The starting binder covered a patch of the target formed by two helices, rich in alanine, leucine and serine, and the edge of a neighbouring loop. The target was a type IV Mrr restriction endonuclease domain-containing protein from Halolamina, and the binder was a nanobody, numbered here sequentially along its chain. All structures and binding outcomes were computed, and none was measured.

Target sequence: MKTNINGRFAHLDPDEFTRLVAQTWRAYGWEVVDAAPAECPDGIGDVTAPIDDGSALLVRSARPRVVLTVPGESQLSAATLLAVLSEVETPSDLLVAAAAGYETGALSVADAYGVELVEPSAIQRLRESTTAGKRPEA

Starting nanobody: EVQLQESGGGLVQAGGSLRLSCAASGSTFSIGTSGWYRQAPGKQREVVAVISSRGLIFYVDSVKGRFTISRDNAKNTVYLQMNSLKPEDTAVYYCNVILPGNPSVSEWGKGTLVTVSS

The predicted pose of the binder on its target:
Amino acid sequence: MKTNINGRFAHLDPDEFTRLVAQTWRAYGWEVVDAAPAECPDGIGDVTAPIDDGSALLVRSARPRVVLTVPGESQLSAATLLAVLSEVETPSDLLVAAAAGYETGALSVADAYGVELVEPSAIQRLRESTTAGKRPEA
Amino acid sequence: EVQLQESGGGLVQAGGSLRLSCAASGSTFSIGTSGWYRQAPGKQREVVAVISSRGLIFYVDSVKGRFTISRDNAKNTVYLQMNSLKPEDTAVYYCNVILPGNPSVSEWGKGTLVTVSS
């Protein structure tokens, strides 16, 4: 039996997954820090409240974005995503990265509300491109 | 320990209406985001409608304008009013509630069958 890519990160403990997500963006030059409430965009409430062991990361830029990490082995459900969206006034300020990926219903909710979901496969591709040295140093 | 009590399913002719109810019981639970999912024979369970504790609502396109989700927070109950039913709405309908906590817990009902005849 082969584990698909969506299950690959589900076994990481919450801190390991959060560091993986942060490091994926840092490798491309983004400044990523733990999101303190005072530093988040206006209208971002406590997005971690519906998420067991979730963390919020702040991507610093001209338009700061918050990345919610969702560790664990369960796919993110439509209901859980809607609970998260209840804490957010501007969905485009939020990205969600779930270690086990997303139920089809969560993909539909994200499309309806305009929140970006980061697929585990996208995280893995970013890791492989930075780790494999896809840009020669010479 | 939470218990979900679903009711309101049954057999109805096309064009008819049904109202599903899902009551959550337990002294330690107030329901959070809640919803209805359905599973037709041979298909995967799909979302039908979801309502958050703050009143955000999502409907799958196939039921918009025909189904209405609502909640009664005093009774810890979520409802699905299903109007203008079609044979393709035939499925087992499952209630899902998120129970706030540390951690939050997602609970599912046992399902109630809705059959829509031509």

## Mutant 1: T33D

In CDR1 of the binder, T33 rested against the target's A79 and A83. The binder was altered by T33D, and its predicted grip loosened greatly. No reliable pose emerged. Aspartate probably paid a heavy price for shedding water beside two alanine methyl groups, which offered its charge no partner.

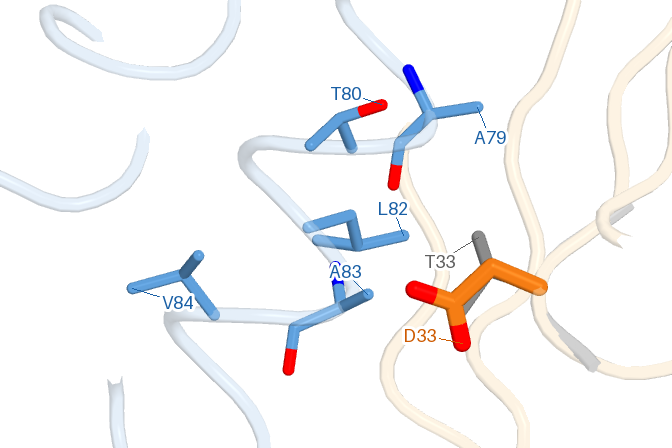
T33D near target A79 and A83, overlaid on the earlier pose, with the old side chain gray, the new one orange and target residues blue. Here and below, any dashes link polar atoms that lie close in one sampled model; the text counts only contacts that most of the models share.

## Mutant 2: V50P

V50P replaced a CDR2 valine that lay against target A79 and L82. Benchmarked against the best design so far, still the starting nanobody, the mutant ranked lower for predicted binding. Its position on the target was uncertain. Proline lacks a backbone NH and may have distorted the strand presenting this hydrophobic contact.

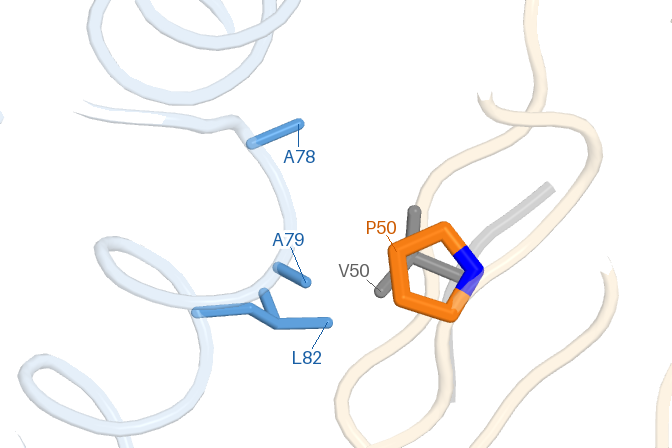
V50P beside target A78, A79 and L82.

## Mutant 3: T33A and S106E

Binder T33 touched target A79 and A83, while S106 in CDR3 had no stable partner. Once T33A and S106E were made, the predicted interaction was strengthened, and both were carried forward.

A33 retained the contact with target A83, and E106 only grazed target S77. In CDR3, I98 reached target A83, P100 met target A49, and G101 formed a backbone-to-backbone hydrogen bond with that same alanine. A smaller, uncharged residue at 33 may have let CDR3 settle closer, although neither mutation could be credited separately.

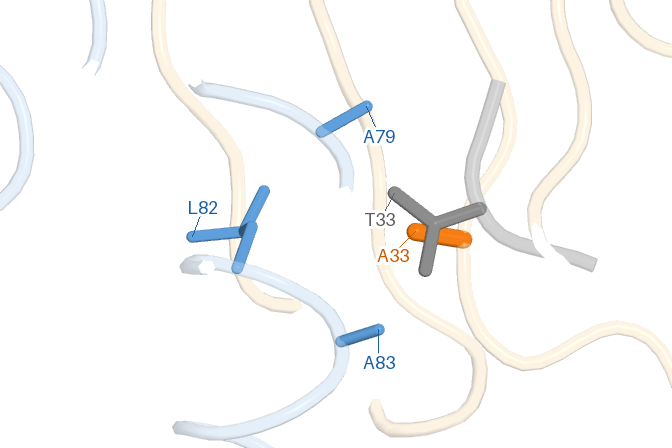
T33A beside target A79, L82 and A83.

## Mutant 4: V50I and I51Y

V50I enlarged the binder residue facing target A79 and L82, and I51Y replaced a neighbour that merely brushed L82. The pair appeared highly detrimental to predicted binding. The complex could not be modelled with confidence. Isoleucine may have crowded the helix, or tyrosine may have disturbed the nanobody's core, toward which position 51 usually points.

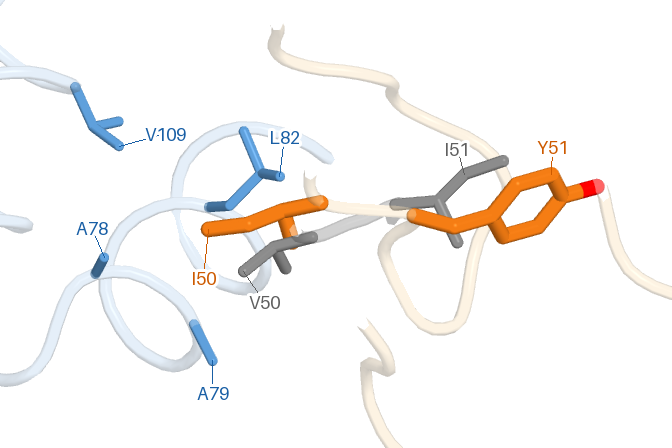
V50I and I51Y near target A78, A79, L82 and V109.

## Mutant 5: P103G and S104Y

In CDR3, P103 lightly touched target D52. S104 hydrogen-bonded to the backbone of target P50 and D52 and lay against target P50 and I51. With P103G and S104Y, the binder's modelled grip loosened.

G103 still grazed target D52, but Y104 lost the hydrogen bonds and only skimmed target P50. Binder I98 and P100 also parted from target A83 and A49, respectively. The ring probably could not reproduce serine's close polar fit, and glycine may have made the loop floppier.

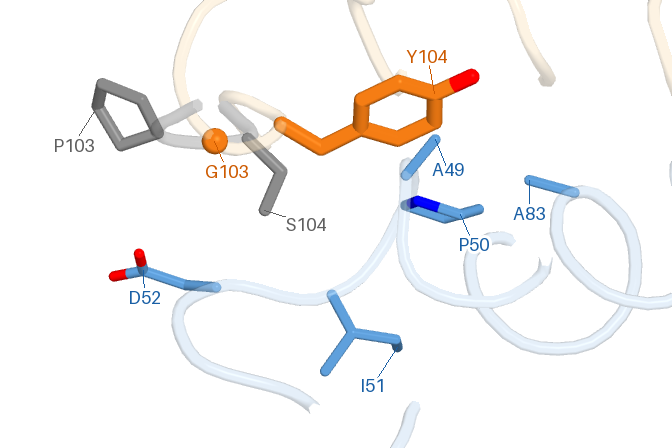
P103G and S104Y beside target A49, P50, I51 and D52.

## Mutant 6: L56F

L56F changed a CDR2 leucine nestled among target L82, L85 and Y113, where it bridged the two helices. Against the best design so far, the mutant ranked far lower for predicted binding. It had no dependable pose. Phenylalanine preserved the hydrophobic character, so its larger, flat ring was probably the wrong shape for the space.

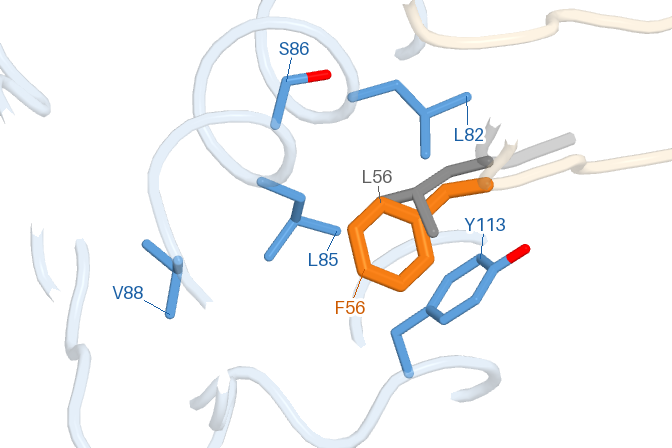
L56F among target L82, L85 and Y113.

## Mutant 7: I57L

Binder I57 hydrogen-bonded to target Y113 through its backbone. Once I57L was made, the predicted interaction stayed about the same, and the mutation was not kept. L57 formed the same bond, which suggested that a similar side chain could be substituted where the main chain did the work.

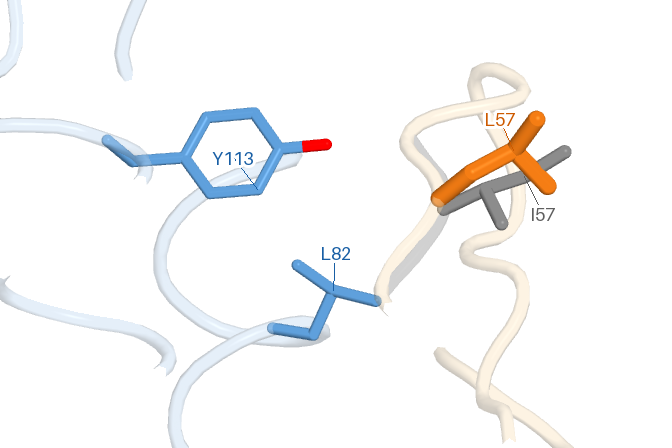
I57L near target L82 and Y113.

## Mutant 8: S52W and F58L

Binder S52 touched target L82 and hydrogen-bonded to S86, while F58 covered target S108 and V109. Together, S52W and F58L appeared detrimental to computed binding.

The nanobody adopted a different pose, with W52 against target E116, V118, A122 and L126, and L58 against target Y28, W30 and L126. Tryptophan was probably too large for the original site, though the two mutations were not separated here. New hydrophobic contacts did not guarantee a better interface.

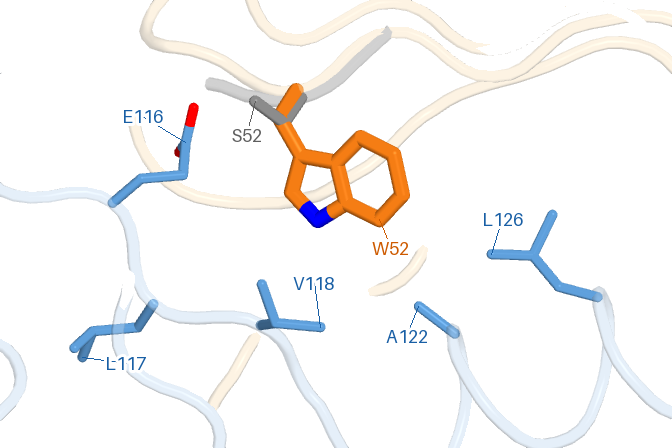
S52W near target E116, V118, A122 and L126, with the earlier binder overlaid on the mutant's pose.

## Mutant 9: S52G

S52G removed the binder side chain that met target L82 and hydrogen-bonded to S86. The predicted grip was thereby greatly loosened. No convincing pose was found. Glycine offered no hydroxyl and added flexibility, so this position seemed to need a side chain that was small but able to hydrogen-bond.

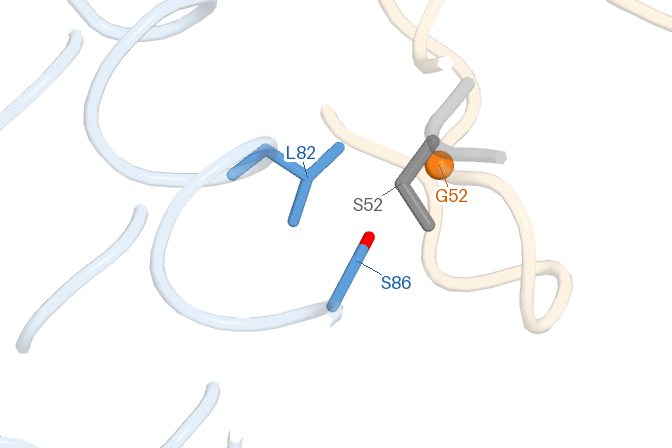
S52G beside target L82 and S86.

## Mutant 10: S53V

S53V changed a CDR2 serine that only grazed target S86. Benchmarked against the best design so far, the mutant ranked far lower for predicted binding.

V53 made no lasting contact, and the interface shifted. The binder's A33 moved from target A83 to A79, and its framework V47 from target A78 to G105. Binder R54 gained a salt bridge with target E87, but framework Y37 lost its hydrogen bond to the backbone of target A79. Branched valine may have reshaped the CDR2 turn, with effects well beyond its own position.

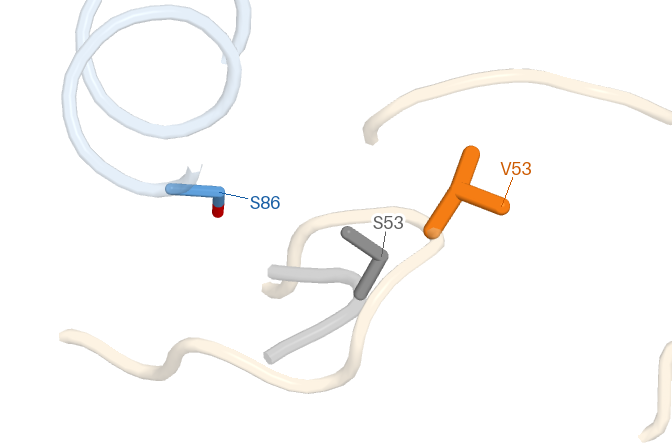
S53V beside target S86.

## Mutant 11: P100K

In CDR3, P100 rested on target A49. Once P100K was made, the predicted interaction was strengthened, and the lysine joined T33A and S106E in the best design so far.

K100 lay along target A49 and P50 and formed a salt bridge with target E87. Binder R54 also gained a backbone hydrogen bond to target S86. Lysine probably suited the site because its hydrocarbon stem could cover the loop while its charged tip reached the acidic residue on the helix.

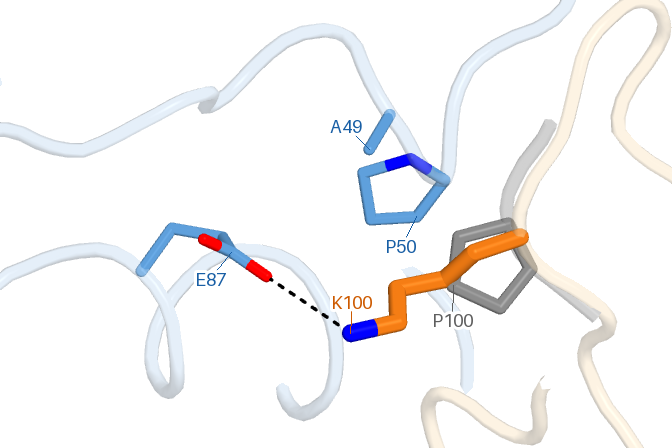
P100K with target A49, P50 and E87.

## Mutant 12: I98V and S104K

Binder I98 sat on target A79, T80 and A83. S104 touched target P50 and hydrogen-bonded to the backbone of target P50 and D52. I98V and S104K together appeared beneficial to predicted binding, and both were retained.

V98 kept the same three partners. K104 hydrogen-bonded to the backbone of target T48 and stretched across target A49, I51 and D52, while binder E106 gained a hydrogen bond to target S77. Broader coverage of the loop was a plausible cause, but the smaller valine may also have improved the fit.

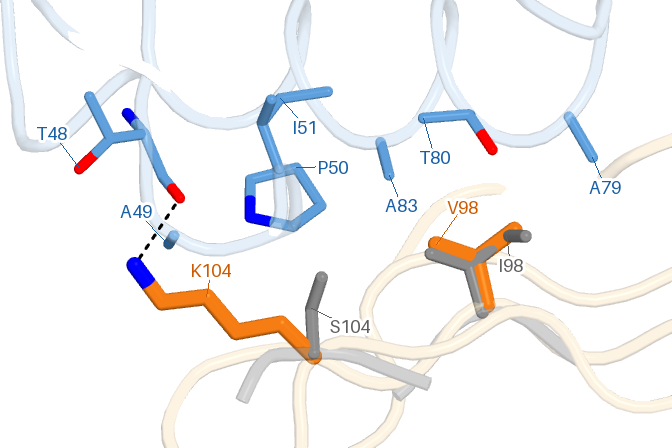
I98V and S104K near target T48, A49, I51, A79, T80 and A83.

## Mutant 13: K104Y

Binder K104 bonded to the backbone of target T48 and touched target A49, I51 and D52. The binder was altered by K104Y, and its expected grip loosened.

Y104 lay against target A49 and A83, without the hydrogen bond. Binder K100 lost its packing on target A49 and P50, and G101 lost its backbone bond. New contacts from binder P103 to target D52 and from E106 to target T80 apparently did not compensate. As in mutant 5, a rigid ring seemed to suit this loop poorly.

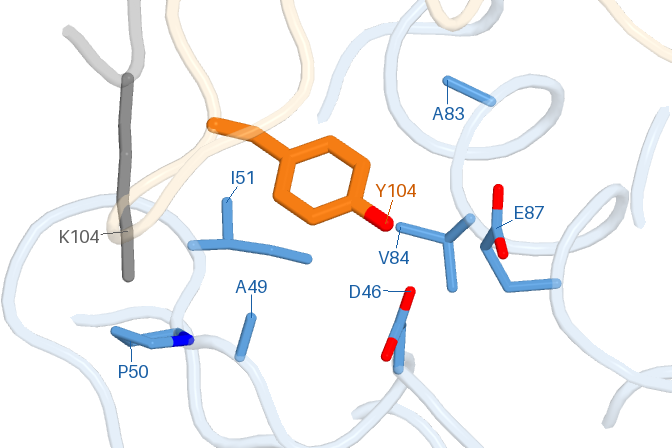
K104Y near target A49, P50, I51 and A83.

## Mutant 14: R54E

R54E reversed the charge of a CDR2 residue that touched target S86 and bonded to it through the backbone. The mutant ranked about level with the best design so far for predicted binding and was not adopted. E54 still touched target S86, though the hydrogen bond was gone. Neither that bond nor the positive charge seemed essential.

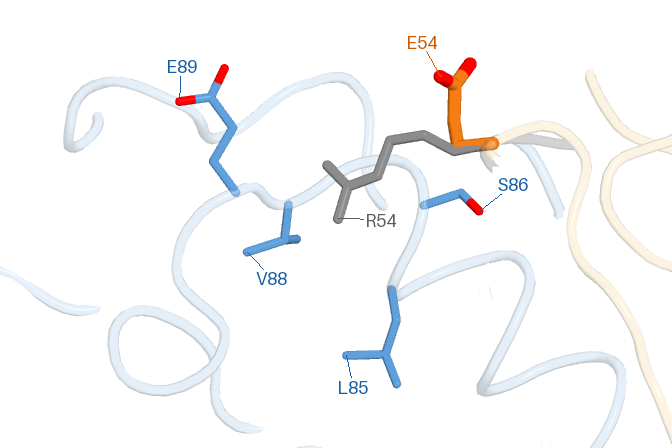
R54E near target L85, S86 and E89.

## Mutant 15: G32K and K100I

In CDR1, G32 brushed target A83 and S86. Binder K100 covered target A49 and P50 and paired with E87. Once G32K and K100I were made, the predicted interaction was undermined.

K32 took over the salt bridge to target E87, and I100 kept only target A49. Binder F58 gained contact with target A112, and V98 and V105 with target P50, but G101 and K104 lost their hydrogen bonds to the target loop, and K104 left A49. Supplying the charge from elsewhere apparently could not replace a well-seated CDR3, though either mutation might have unsettled it.

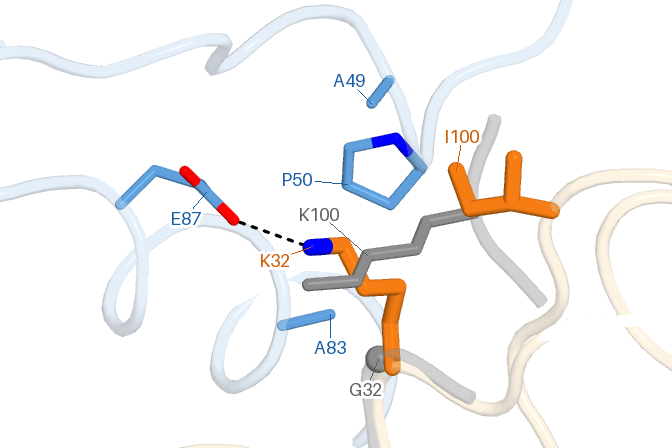
G32K and K100I near target A49, P50, A83 and E87.

## Mutant 16: S53R and F58L

Binder S53 skimmed target S86, and F58 lay over target S108 and V109. The combination of S53R and F58L appeared detrimental to modelled binding.

R53 still only skimmed target S86, while L58 kept both partners and added target G105. Binder V50 reached target A78 and V105 reached target P50. However, K100 lost target P50, and K104 lost target A49 and its bond to T48. The local contacts did not explain these distant losses, and neither mutation could be blamed alone.

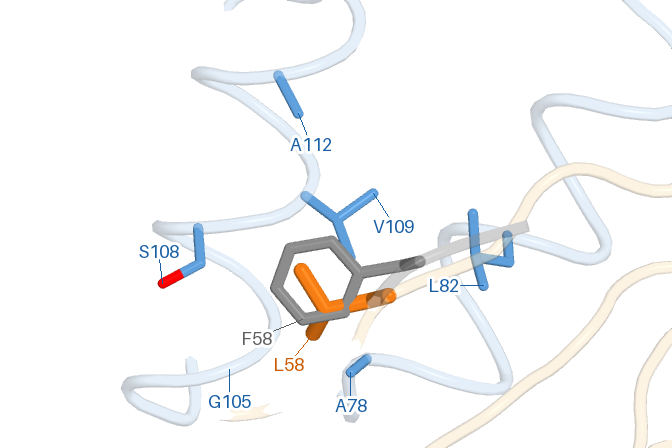
F58L near target G105, S108 and V109.

## Mutant 17: L56G and E106T

Binder L56 filled the space among target L82, L85 and Y113, and E106 hydrogen-bonded to target S77. With L56G and E106T, the predicted grip loosened greatly. The pose could not be established. Emptying the hydrophobic site was the likelier cause, given its sensitivity in mutant 6, but the shorter threonine may have contributed.

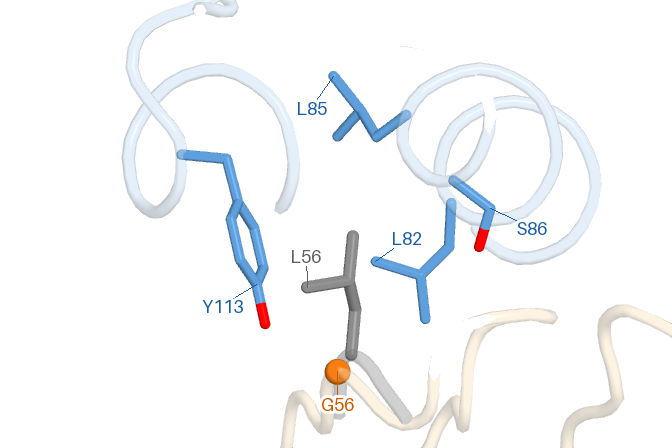
L56G near target L82, L85 and Y113, with the mutant overlaid on the earlier pose.

## The resulting design

The best design overall was mutant 12, carrying T33A, I98V, P100K, S104K and S106E. Its predicted binding was far better than that of the starting nanobody, and its interface was modelled with confidence.

Final nanobody: EVQLQESGGGLVQAGGSLRLSCAASGSTFSIGASGWYRQAPGKQREVVAVISSRGLIFYVDSVKGRFTISRDNAKNTVYLQMNSLKPEDTAVYYCNVVLKGNPKVEEWGKGTLVTVSS

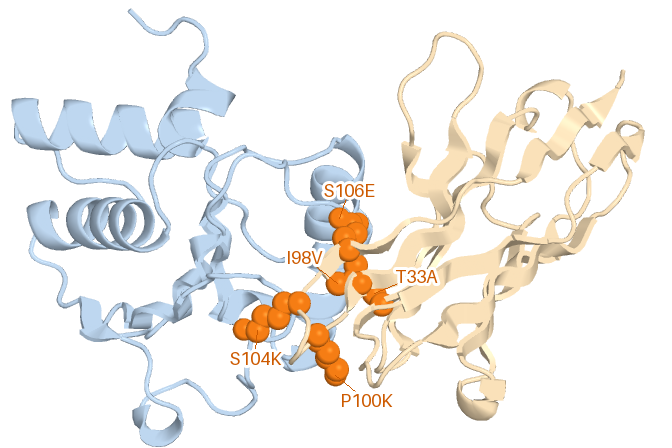
The final complex, with the target pale blue, the binder pale orange and the side chains that differed from the start as orange spheres.

## What the target wanted

On the helices, the predictions favored closely fitting hydrophobic side chains. These were binder L56 among target L82, L85 and Y113, V50 against target A79 and L82, and F58 over target S108 and V109, with compact A33 and V98 facing target A83. Hydrogen bonds completed the fit, from binder S52 to target S86, Y37 to the backbone of target A78 and A79, and E106 to target S77. Binder positions 54 and 57 tolerated the substitutions tried.

Along the target loop, the predictions favored long, flexible lysines. Binder K100 covered the loop and reached target E87, while K104 and the backbone of G101 bonded to the target's main chain.

The predictions argued against aspartate at binder position 33, proline at 50, glycine at 52, valine at 53, phenylalanine at 56 and tyrosine at 104. Added bulk at 50 to 52, leucine at 58 and glycine at 56 also fared poorly, though only in paired mutations. Overall, they favored preserving the snug fit of CDR2 and extending the contacts of CDR3.